# Antibody recognition of a HicA family toxin

The target is a bacterial addiction module toxin of the HicA family: MKPKKVIKVLERNGFIVHHTTGSHYILKKEKLRVTILYHNKDLKPGTLASIIKQAGLTVDEFLDLL

The starting antibody Fv, numbered sequentially along each chain, is: VH: QVQLVQSGAEVKKPGSSVKVSCKASGGTYSSNFFSWVRQAPGQGLEYLGWINLTTGETKYNEKFKGRVTITADKSTSTAYMELSSLRSEDTAVYYCARNARLPDGFGGIGAYWGQGTMVTVSS VL: DVVMTQSPLSLPVTLGQPASISCRSSQSLVDLFGLNDLYWFQQRPGQSPRRLIYKASNRDSGVPDRFSGSGSGTDFTLKISRVEAEDVGVYYCMQRAKHPKTFGQGTKLEIK

Predicted starting complex, target first:
């Protein structure tokens, strides 16, 4: 799962790319903030799980949005 | 903590439509997904689809192609399921269900269920 | 659609004895985290479904430890180590690995 795909999934859950700082995408929804280091490699499972948690999603909800 | 209260039972004629509501109340809850499942008398469970309250996005079981519509009102935490062109085979209890956050961060589907709404289709 | 096949469909059990319910899927249920997207629900007479097991083997909050789930890929099992009277009802497996989510036919557990 690459950062580009994860960003798309979060946008489908109402996140907006608020701004970028260097290689970091800052996504916001209500009080939630998610920072994603953008690169062309697959995210490690632990990094992906952390992003999903920061987004206020369960893993199942994230997978439903794929 | 989270309670899902559904609208009352309905009796419908073939060819008509039914709209069932599901209101969420109580507790603090971060997920805005509502799912709908039905159960014909003496039969098993059948998935209809879901709505994401945050975006309004829906996803339906293609078996009900064009007959099921799921909507929501975020301001009242209420989801609706409308089934059109009713047939006798649509006689069932209709359930709404919602996710819960789990301690391990995995799962969450079907944690809370409404009481069910009986829809009877008879001529 | 992924077909979920339960066996047995009817399960009479003596109080205090073990019970075992099989669920087989027509496709692998492994997700991108290597977990099995298989869930078990209990429906007591006259009640709404209640989740027992998530991701094949994890007990939900408040579910007694006599319930356990196991299996992987396409073959899954729900076990009750010692059946109690309150366990009467219908048990459903459900997959969410592929849209649409699908349930098994149900296994009716009764005390004989």
């Amino acid at each position: 799962m690459k950062p580009k795909k994860v960003i798309k999934v979060l946008e489908r859950n109402g996140f907006i790319v608020h701004h970028t700082t260097g290689s970091h995408y800052i996504l916001k929804k209500e009080k939630l903030r998610v920072t994603i280091l953008y690169h062309n490699k697959d995210l490690k499972p632990g990094t992906l799980a952390s992003i999903i948690k920061q987004a206020g999603l369960t893993v199942d909800e994230f997978l439903d949005l794929l | 903590q989270v309670q899902l209260v559904q609208s009352g039972a309905e009796v419908k004629k073939p060819g008509s439509s039914v709209k069932v509501s599901c209101k969420a109340s109580g507790g603090t809850y971060s997920s805005n997904f509502f799912s709908w499942v039905r159960q014909a008398p003496g039969q098993g469970l059948e998935y209809l689809g879901w709505i994401n309250l945050t975006t309004g996005e829906t996803k339906y079981n293609e078996k009900f192609k064009g007959r099921v519509t799921i909507t929501a009102d975020k301001s009242t935490s209420t989801a609706y399921m409308e089934l059109s062109s009713l047939r006798s085979e649509d006689t069932a209890v209709y359930y709404c269900a919602r996710n819960a956050r789990l301690p391990d961060g995995f799962g969450g589907i079907g944690a809370y269920w409404g009481q069910g709404t009986m829809v009877t289709v008879s001529s | 659609d992924v077909v979920m096949t339960q066996s047995p469909l009817s399960l009479p059990v003596t109080l205090g004895q073990p019970a075992s319910i099989s669920c087989r899927s027509s496709q692998s249920l492994v997700d991108l985290f290597g977990l099995n997207d298989l869930y078990w629900f209990q429906q007591r007479p006259g009640q709404s479904p209640r989740r027992l097991i998530y991701k094949a083997s994890n007990r939900d909050s408040g579910v007694p430890d006599r319930f356990s789930g196991s299996g992987s890929g396409t073959d899954f099992t729900l076990k009750i180590s010692r059946v109690e009277a309150e366990d009467v009802g219908v048990y459903y497996c459900m997959q969410r690995a592929k849209h649409p989510k699908t349930f098994g036919q149900g296994t009716k557990l009764e005390i004989k």

All structures and outcomes here are computed predictions, and none has been confirmed by experiment.

## The CDR-H3 base and the hydrophobic patch

The first variant, heavy A100R, is predicted to be neutral. Heavy Ala100 in CDR-H3 only grazes target Thr58, and arginine finds no stable partner. Elsewhere, a salt bridge to target Glu61 appears while hydrogen bonds to target Asp60 and Glu61 disappear. The starting Fv remains the working design.

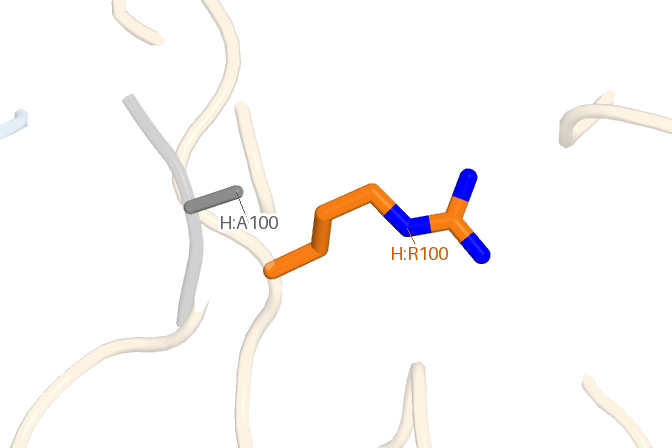
Heavy A100R is shown with the old side chain gray and the new one orange; target residues, otherwise blue, are too distant to appear. Each close-up shows one of several predicted models, with close polar atoms joined by dashes; a bond that most other predictions lack is treated as absent in the text.

Combining heavy F33Y with light L32I and F33L is predicted to weaken binding. In the working design, heavy Phe33 rests against target Glu61 and Leu65, and light Leu32 against target Leu63. Light Phe33 covers a hydrophobic patch of target Pro45, Leu48, Ala49, Ile52 and Val59. The substitutions are conservative, but the variant cannot be placed reliably, leaving the cause unresolved.

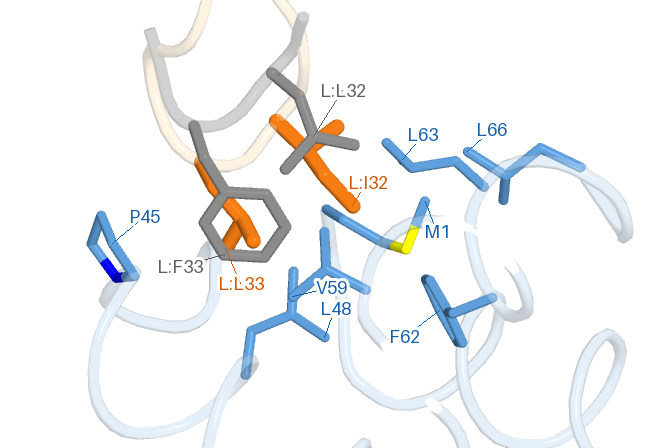
Light F33L and L32I are shown with target residues including Pro45, Leu48, Val59 and Leu63.

## CDR-H2 at target Arg12

Heavy E57Y ranks higher and enters the working design. The glutamate's salt bridge with target Arg12 gives way to a hydrogen bond and packing against the same residue. Tyrosine may suit this site because it can engage both the polar tip and the hydrocarbon stem of arginine. Nearby, heavy Thr55 gains a hydrogen bond to the Arg12 backbone, and heavy Trp50 meets target Leu65.

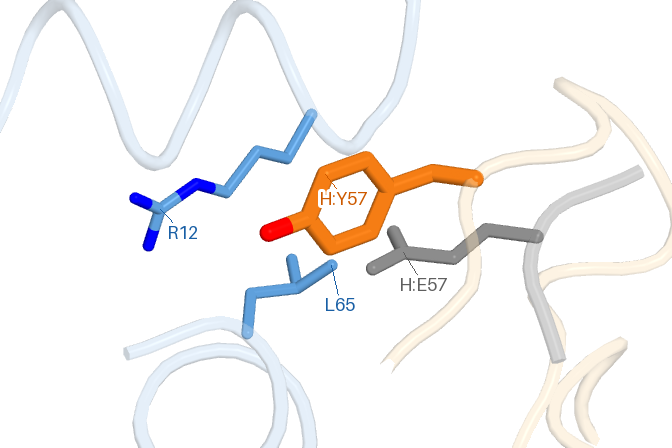
Heavy E57Y is shown with target Arg12 and Leu65.

## The acidic helix and its hydrophobic flank

A variant carrying heavy F33A, heavy R101K and light F33K scores below the working design. Alanine gives up most of the ring's contact with target Glu61, Asp64 and Leu65. Neither lysine finds a lasting partner, so a salt bridge to Glu61 and the cover over the hydrophobic patch are lost, and the antibody shifts. Any of these losses could contribute.

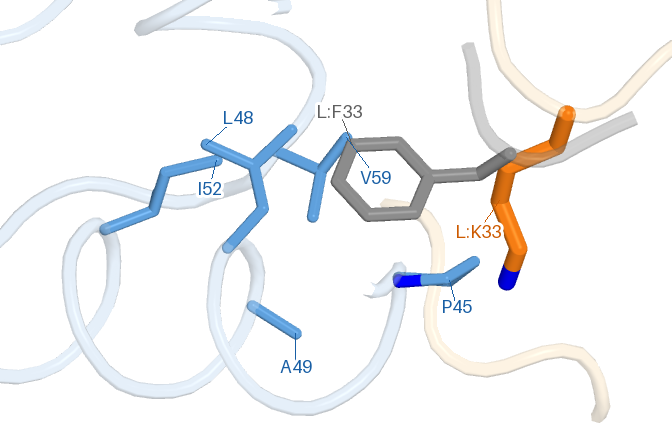
Light F33K is shown with target Pro45, Leu48, Ala49, Ile52 and Val59.

On its own, light R96Y in CDR-L3 is predicted to be deleterious. The arginine forms salt bridges with target Asp60 and Asp64, a helical turn apart, and hydrogen bonds to the Asp60 backbone. Tyrosine touches both aspartates and hydrogen bonds to Asp64, but carries no charge. This suggests that the helix rewards charge pairing beyond simple contact.

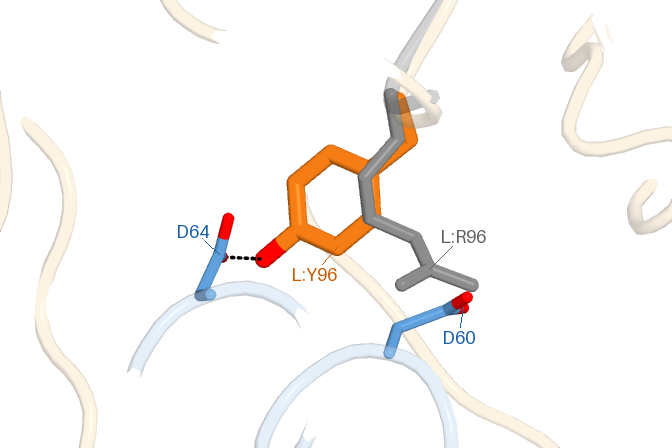
Light R96Y is shown with target Asp60 and Asp64.

With heavy Y57Q, light F33M and light R96Y together, the design ranks far lower. The mutations remove the aromatic rings at target Arg12 and the hydrophobic patch, along with the charge that pairs with both aspartates. No dependable arrangement emerges, so the new contacts are unknown.

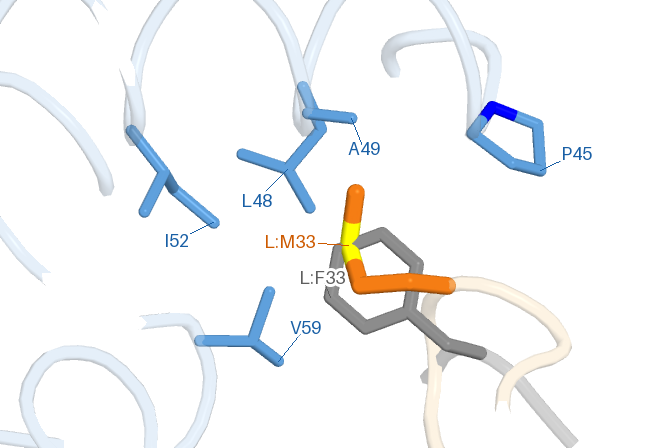
Light F33M is shown with target Pro45, Leu48, Ala49, Ile52 and Val59.

Heavy F33Y with light R96F and K101Y is far inferior by the score. Light Arg96 pairs with the acidic helix in the working design, while light Lys101 merely brushes target Asp64. Replacing both cations with aromatics plausibly suits this surface poorly, although the modelled complex is too uncertain to show it.

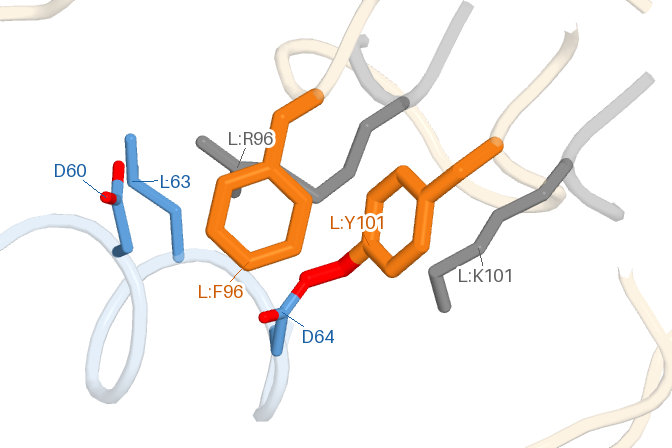
Light R96F and K101Y are shown with target Asp60, Leu63 and Asp64.

The single CDR-H3 mutation heavy R101I is predicted to weaken binding. Arginine hydrogen bonds to the backbone of target Gly56, lies against target Thr58 and forms a salt bridge with target Glu61. Isoleucine only skims Gly56 and Thr58. The position appears to need reach and a polar, positive tip, neither of which isoleucine offers.

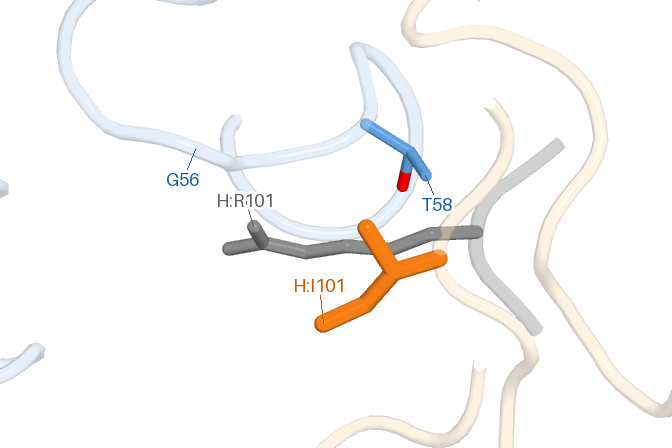
Heavy R101I is shown with target Gly56 and Thr58.

Light L32I, F33D and R96H together score far below the working design. Beforehand, light Leu32 touches target Met1, light Phe33 the hydrophobic patch, and light Arg96 the aspartates. A carboxylate is costly to bury, and histidine is short and mostly neutral. These remain possible explanations only, since the variant has no trustworthy placement.

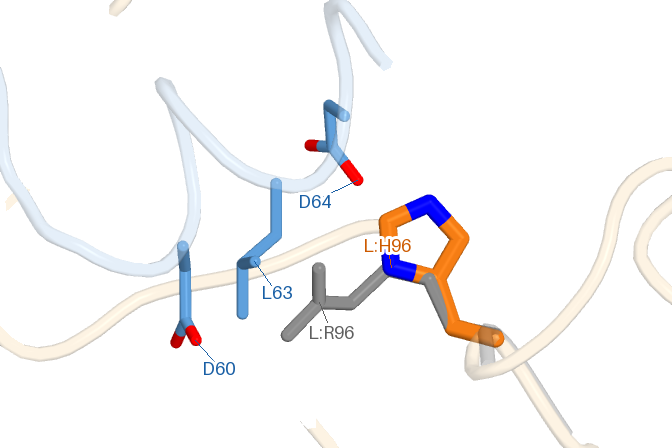
Light R96H is shown with target Asp60, Leu63 and Asp64.

## CDR-H2 at target Asn13 and Leu65

Heavy N52Y is predicted to strengthen binding greatly and is carried forward. Asparagine offers a hydrogen bond to target Asn13. Tyrosine also makes one, while packing against Asn13 and target Leu65. The benefit probably comes from adding buried surface across two target helices without sacrificing the polar interaction.

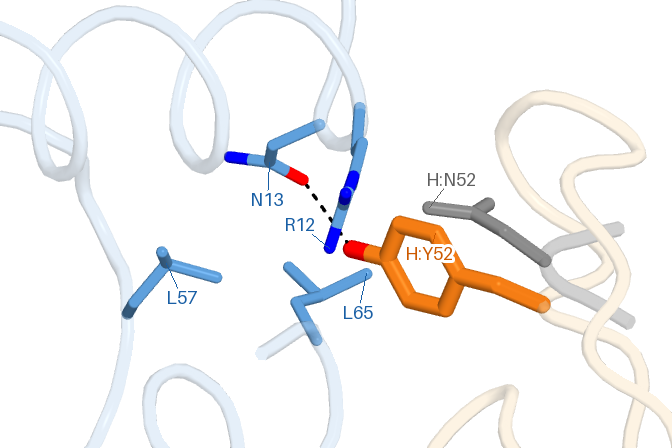
Heavy N52Y is shown with target Arg12, Asn13, Leu57 and Leu65.

## Around target Asp60 and Glu61

Heavy G108D in CDR-H3 ranks lower. Glycine scarcely touches target Asp60, whereas aspartate sets a negative charge beside it, making repulsion a likely cause. Light Arg96 also loses its hydrogen bond to the Asp60 backbone.

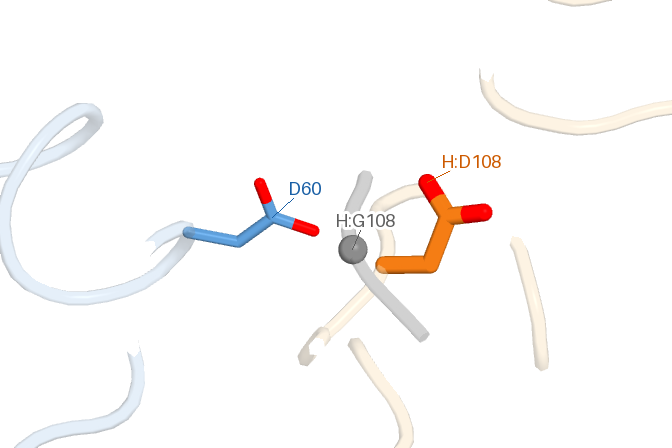
Heavy G108D is shown with target Asp60.

The combination of heavy S31N, heavy T54Q and light D31H is predicted to be beneficial, and all three join the working design. Where serine simply rests against target Glu61, heavy Asn31 adds hydrogen bonds to it and to the target Gly56 backbone. The longer heavy Gln54 hydrogen bonds to target Lys29, which threonine hardly reaches. Light His31 contacts target Leu63, as the aspartate does. Heavy Tyr29 also engages Glu61, and this variant alone cannot apportion the credit.

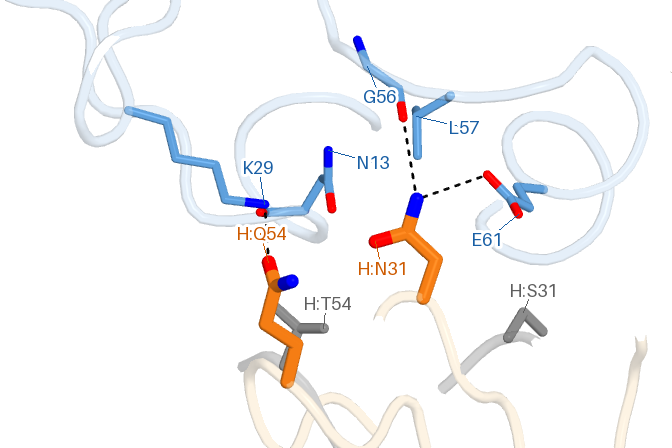
Heavy S31N and T54Q are shown with target residues including Lys29, Gly56 and Glu61.

Heavy F33T, Y57D and G108D together are predicted to be strongly deleterious. Threonine loses the phenylalanine's packing against the acidic helix, and heavy Asp57 retains only faint contact with target Arg12. Heavy Asp108 gains a hydrogen bond to target Thr58 but lies near the negative charges of target Asp60 and Glu61. Lost packing and repulsion may compound each other.

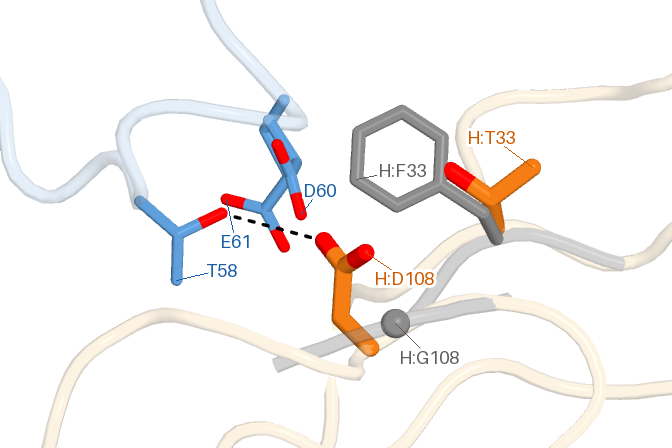
Heavy G108D and F33T are shown with target Thr58, Asp60 and Glu61.

## The aromatic contacts of both chains

A variant with heavy T55Y, heavy Y57E and light F33L ranks far lower. Heavy Tyr55 lies against target Asn13 and Gly14 but lacks threonine's hydrogen bond to the target Arg12 backbone. Heavy Glu57 restores the Arg12 salt bridge, an option that scores below tyrosine in the earlier comparison. Light Leu33 no longer reaches target Ala49 and Ile52, suggesting that it is too small to cover the patch.

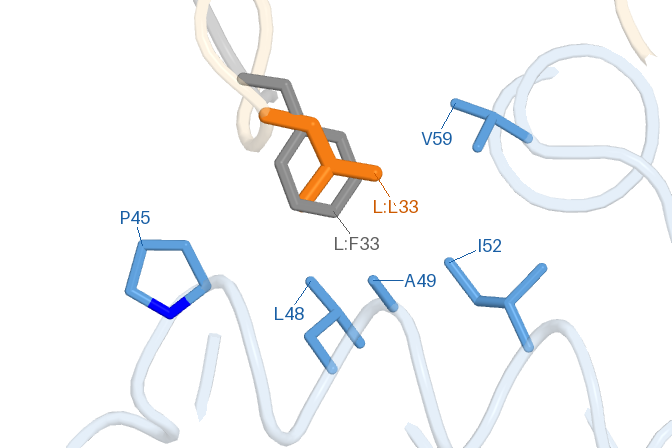
Light F33L is shown with target Pro45, Leu48, Ala49, Ile52 and Val59.

Introducing heavy F33Y, Y52R and F106N is predicted to weaken binding sharply. Heavy Tyr33 hydrogen bonds to target Asp64 but leaves target Glu61 and Leu65. Heavy Arg52 keeps a hydrogen bond to target Asn13, yet loses the ring's packing and brings positive charge near target Lys29. Heavy Asn106 gives up contact with target Val59. All three shed nonpolar contact, though their separate costs are unknown.

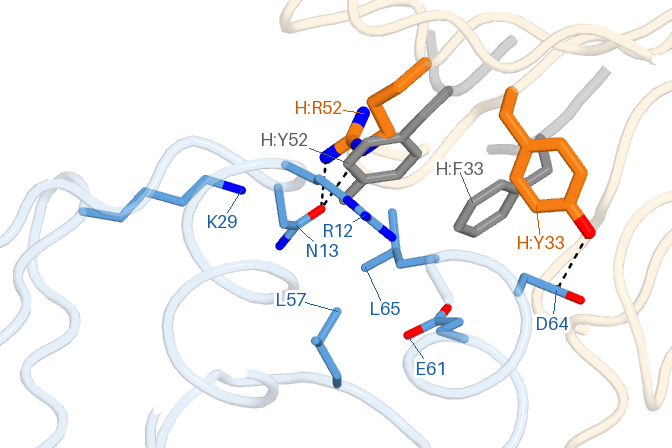
Heavy Y52R and F33Y are shown with target residues including Asn13, Lys29, Asp64 and Leu65.

## The edges of the acidic helix

Light D37Q, H99N and K101R together are superior by the score and are retained. Light Gln37 removes a negative charge beside target Asp60 and packs against target Leu63. Light Arg101 forms a salt bridge with target Asp64, which lysine only brushes. Neither histidine nor asparagine at light position 99 holds a stable target contact. Better charge matching is a reasonable inference, although heavy Trp50 and Tyr57 also gain hydrogen bonds to the target backbone.

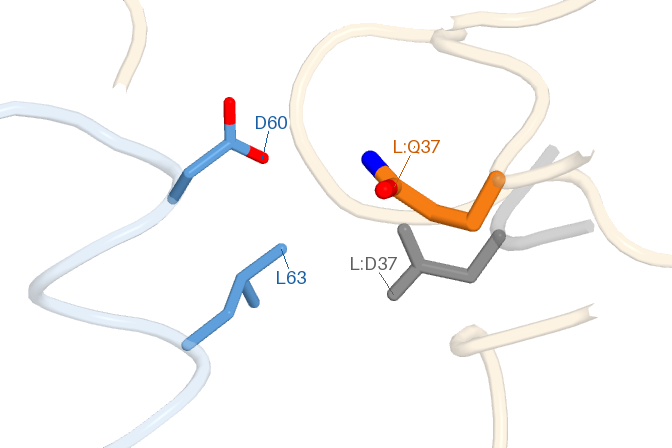
Light D37Q is shown with target Asp60 and Leu63.

The CDR-H1 reversion heavy N31S scores below the working design, so asparagine stays. Serine keeps a hydrogen bond to target Glu61 but loses the packing there and the bond to the target Gly56 backbone. This isolates one member of an earlier triple mutation and suggests that the longer amide helps by linking both target residues.

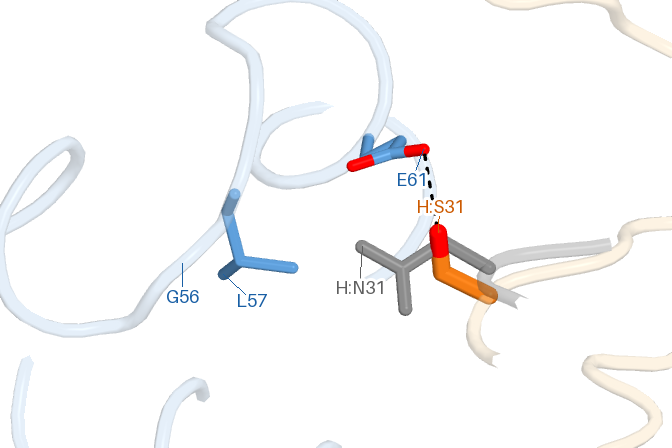
Heavy N31S is shown with target Gly56, Leu57 and Glu61.

## The whole interface

The best design carries heavy S31N, N52Y, T54Q and E57Y with light D31H, D37Q, H99N and K101R. It ranks far higher than the starting Fv, and its interface is modelled with confidence.

Its sequence is: VH: QVQLVQSGAEVKKPGSSVKVSCKASGGTYSNNFFSWVRQAPGQGLEYLGWIYLQTGYTKYNEKFKGRVTITADKSTSTAYMELSSLRSEDTAVYYCARNARLPDGFGGIGAYWGQGTMVTVSS VL: DVVMTQSPLSLPVTLGQPASISCRSSQSLVHLFGLNQLYWFQQRPGQSPRRLIYKASNRDSGVPDRFSGSGSGTDFTLKISRVEAEDVGVYYCMQRAKNPRTFGQGTKLEIK

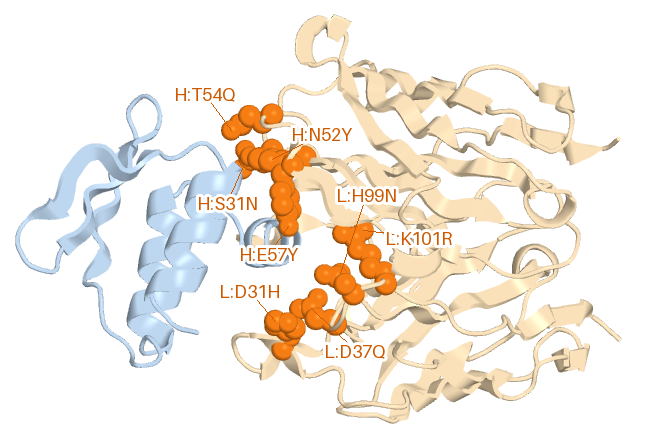
The final complex is shown with the target pale blue, the binder pale orange and the mutated side chains as orange spheres.

The predictions favor positive charge along the target's acidic helix, particularly light Arg96 at target Asp60 and Asp64, and heavy Arg101 at target Glu61. They also favor side chains that both pack and hydrogen bond: heavy Tyr52 and Tyr57 around target Arg12, Asn13 and Leu65, and heavy Asn31 between target Gly56 and Glu61. Single mutations support each of these choices.

Evidence from combined mutations is less direct, but favors phenylalanine at position 33 of both chains, with the light one on the hydrophobic patch and the heavy one against the helix. It likewise supports heavy Gln54, a neutral light Gln37 and light Arg101. The changes to avoid are those that put acid near target Asp60, trade the salt-bridging arginines for uncharged residues, or replace the packing aromatics with small or charged side chains.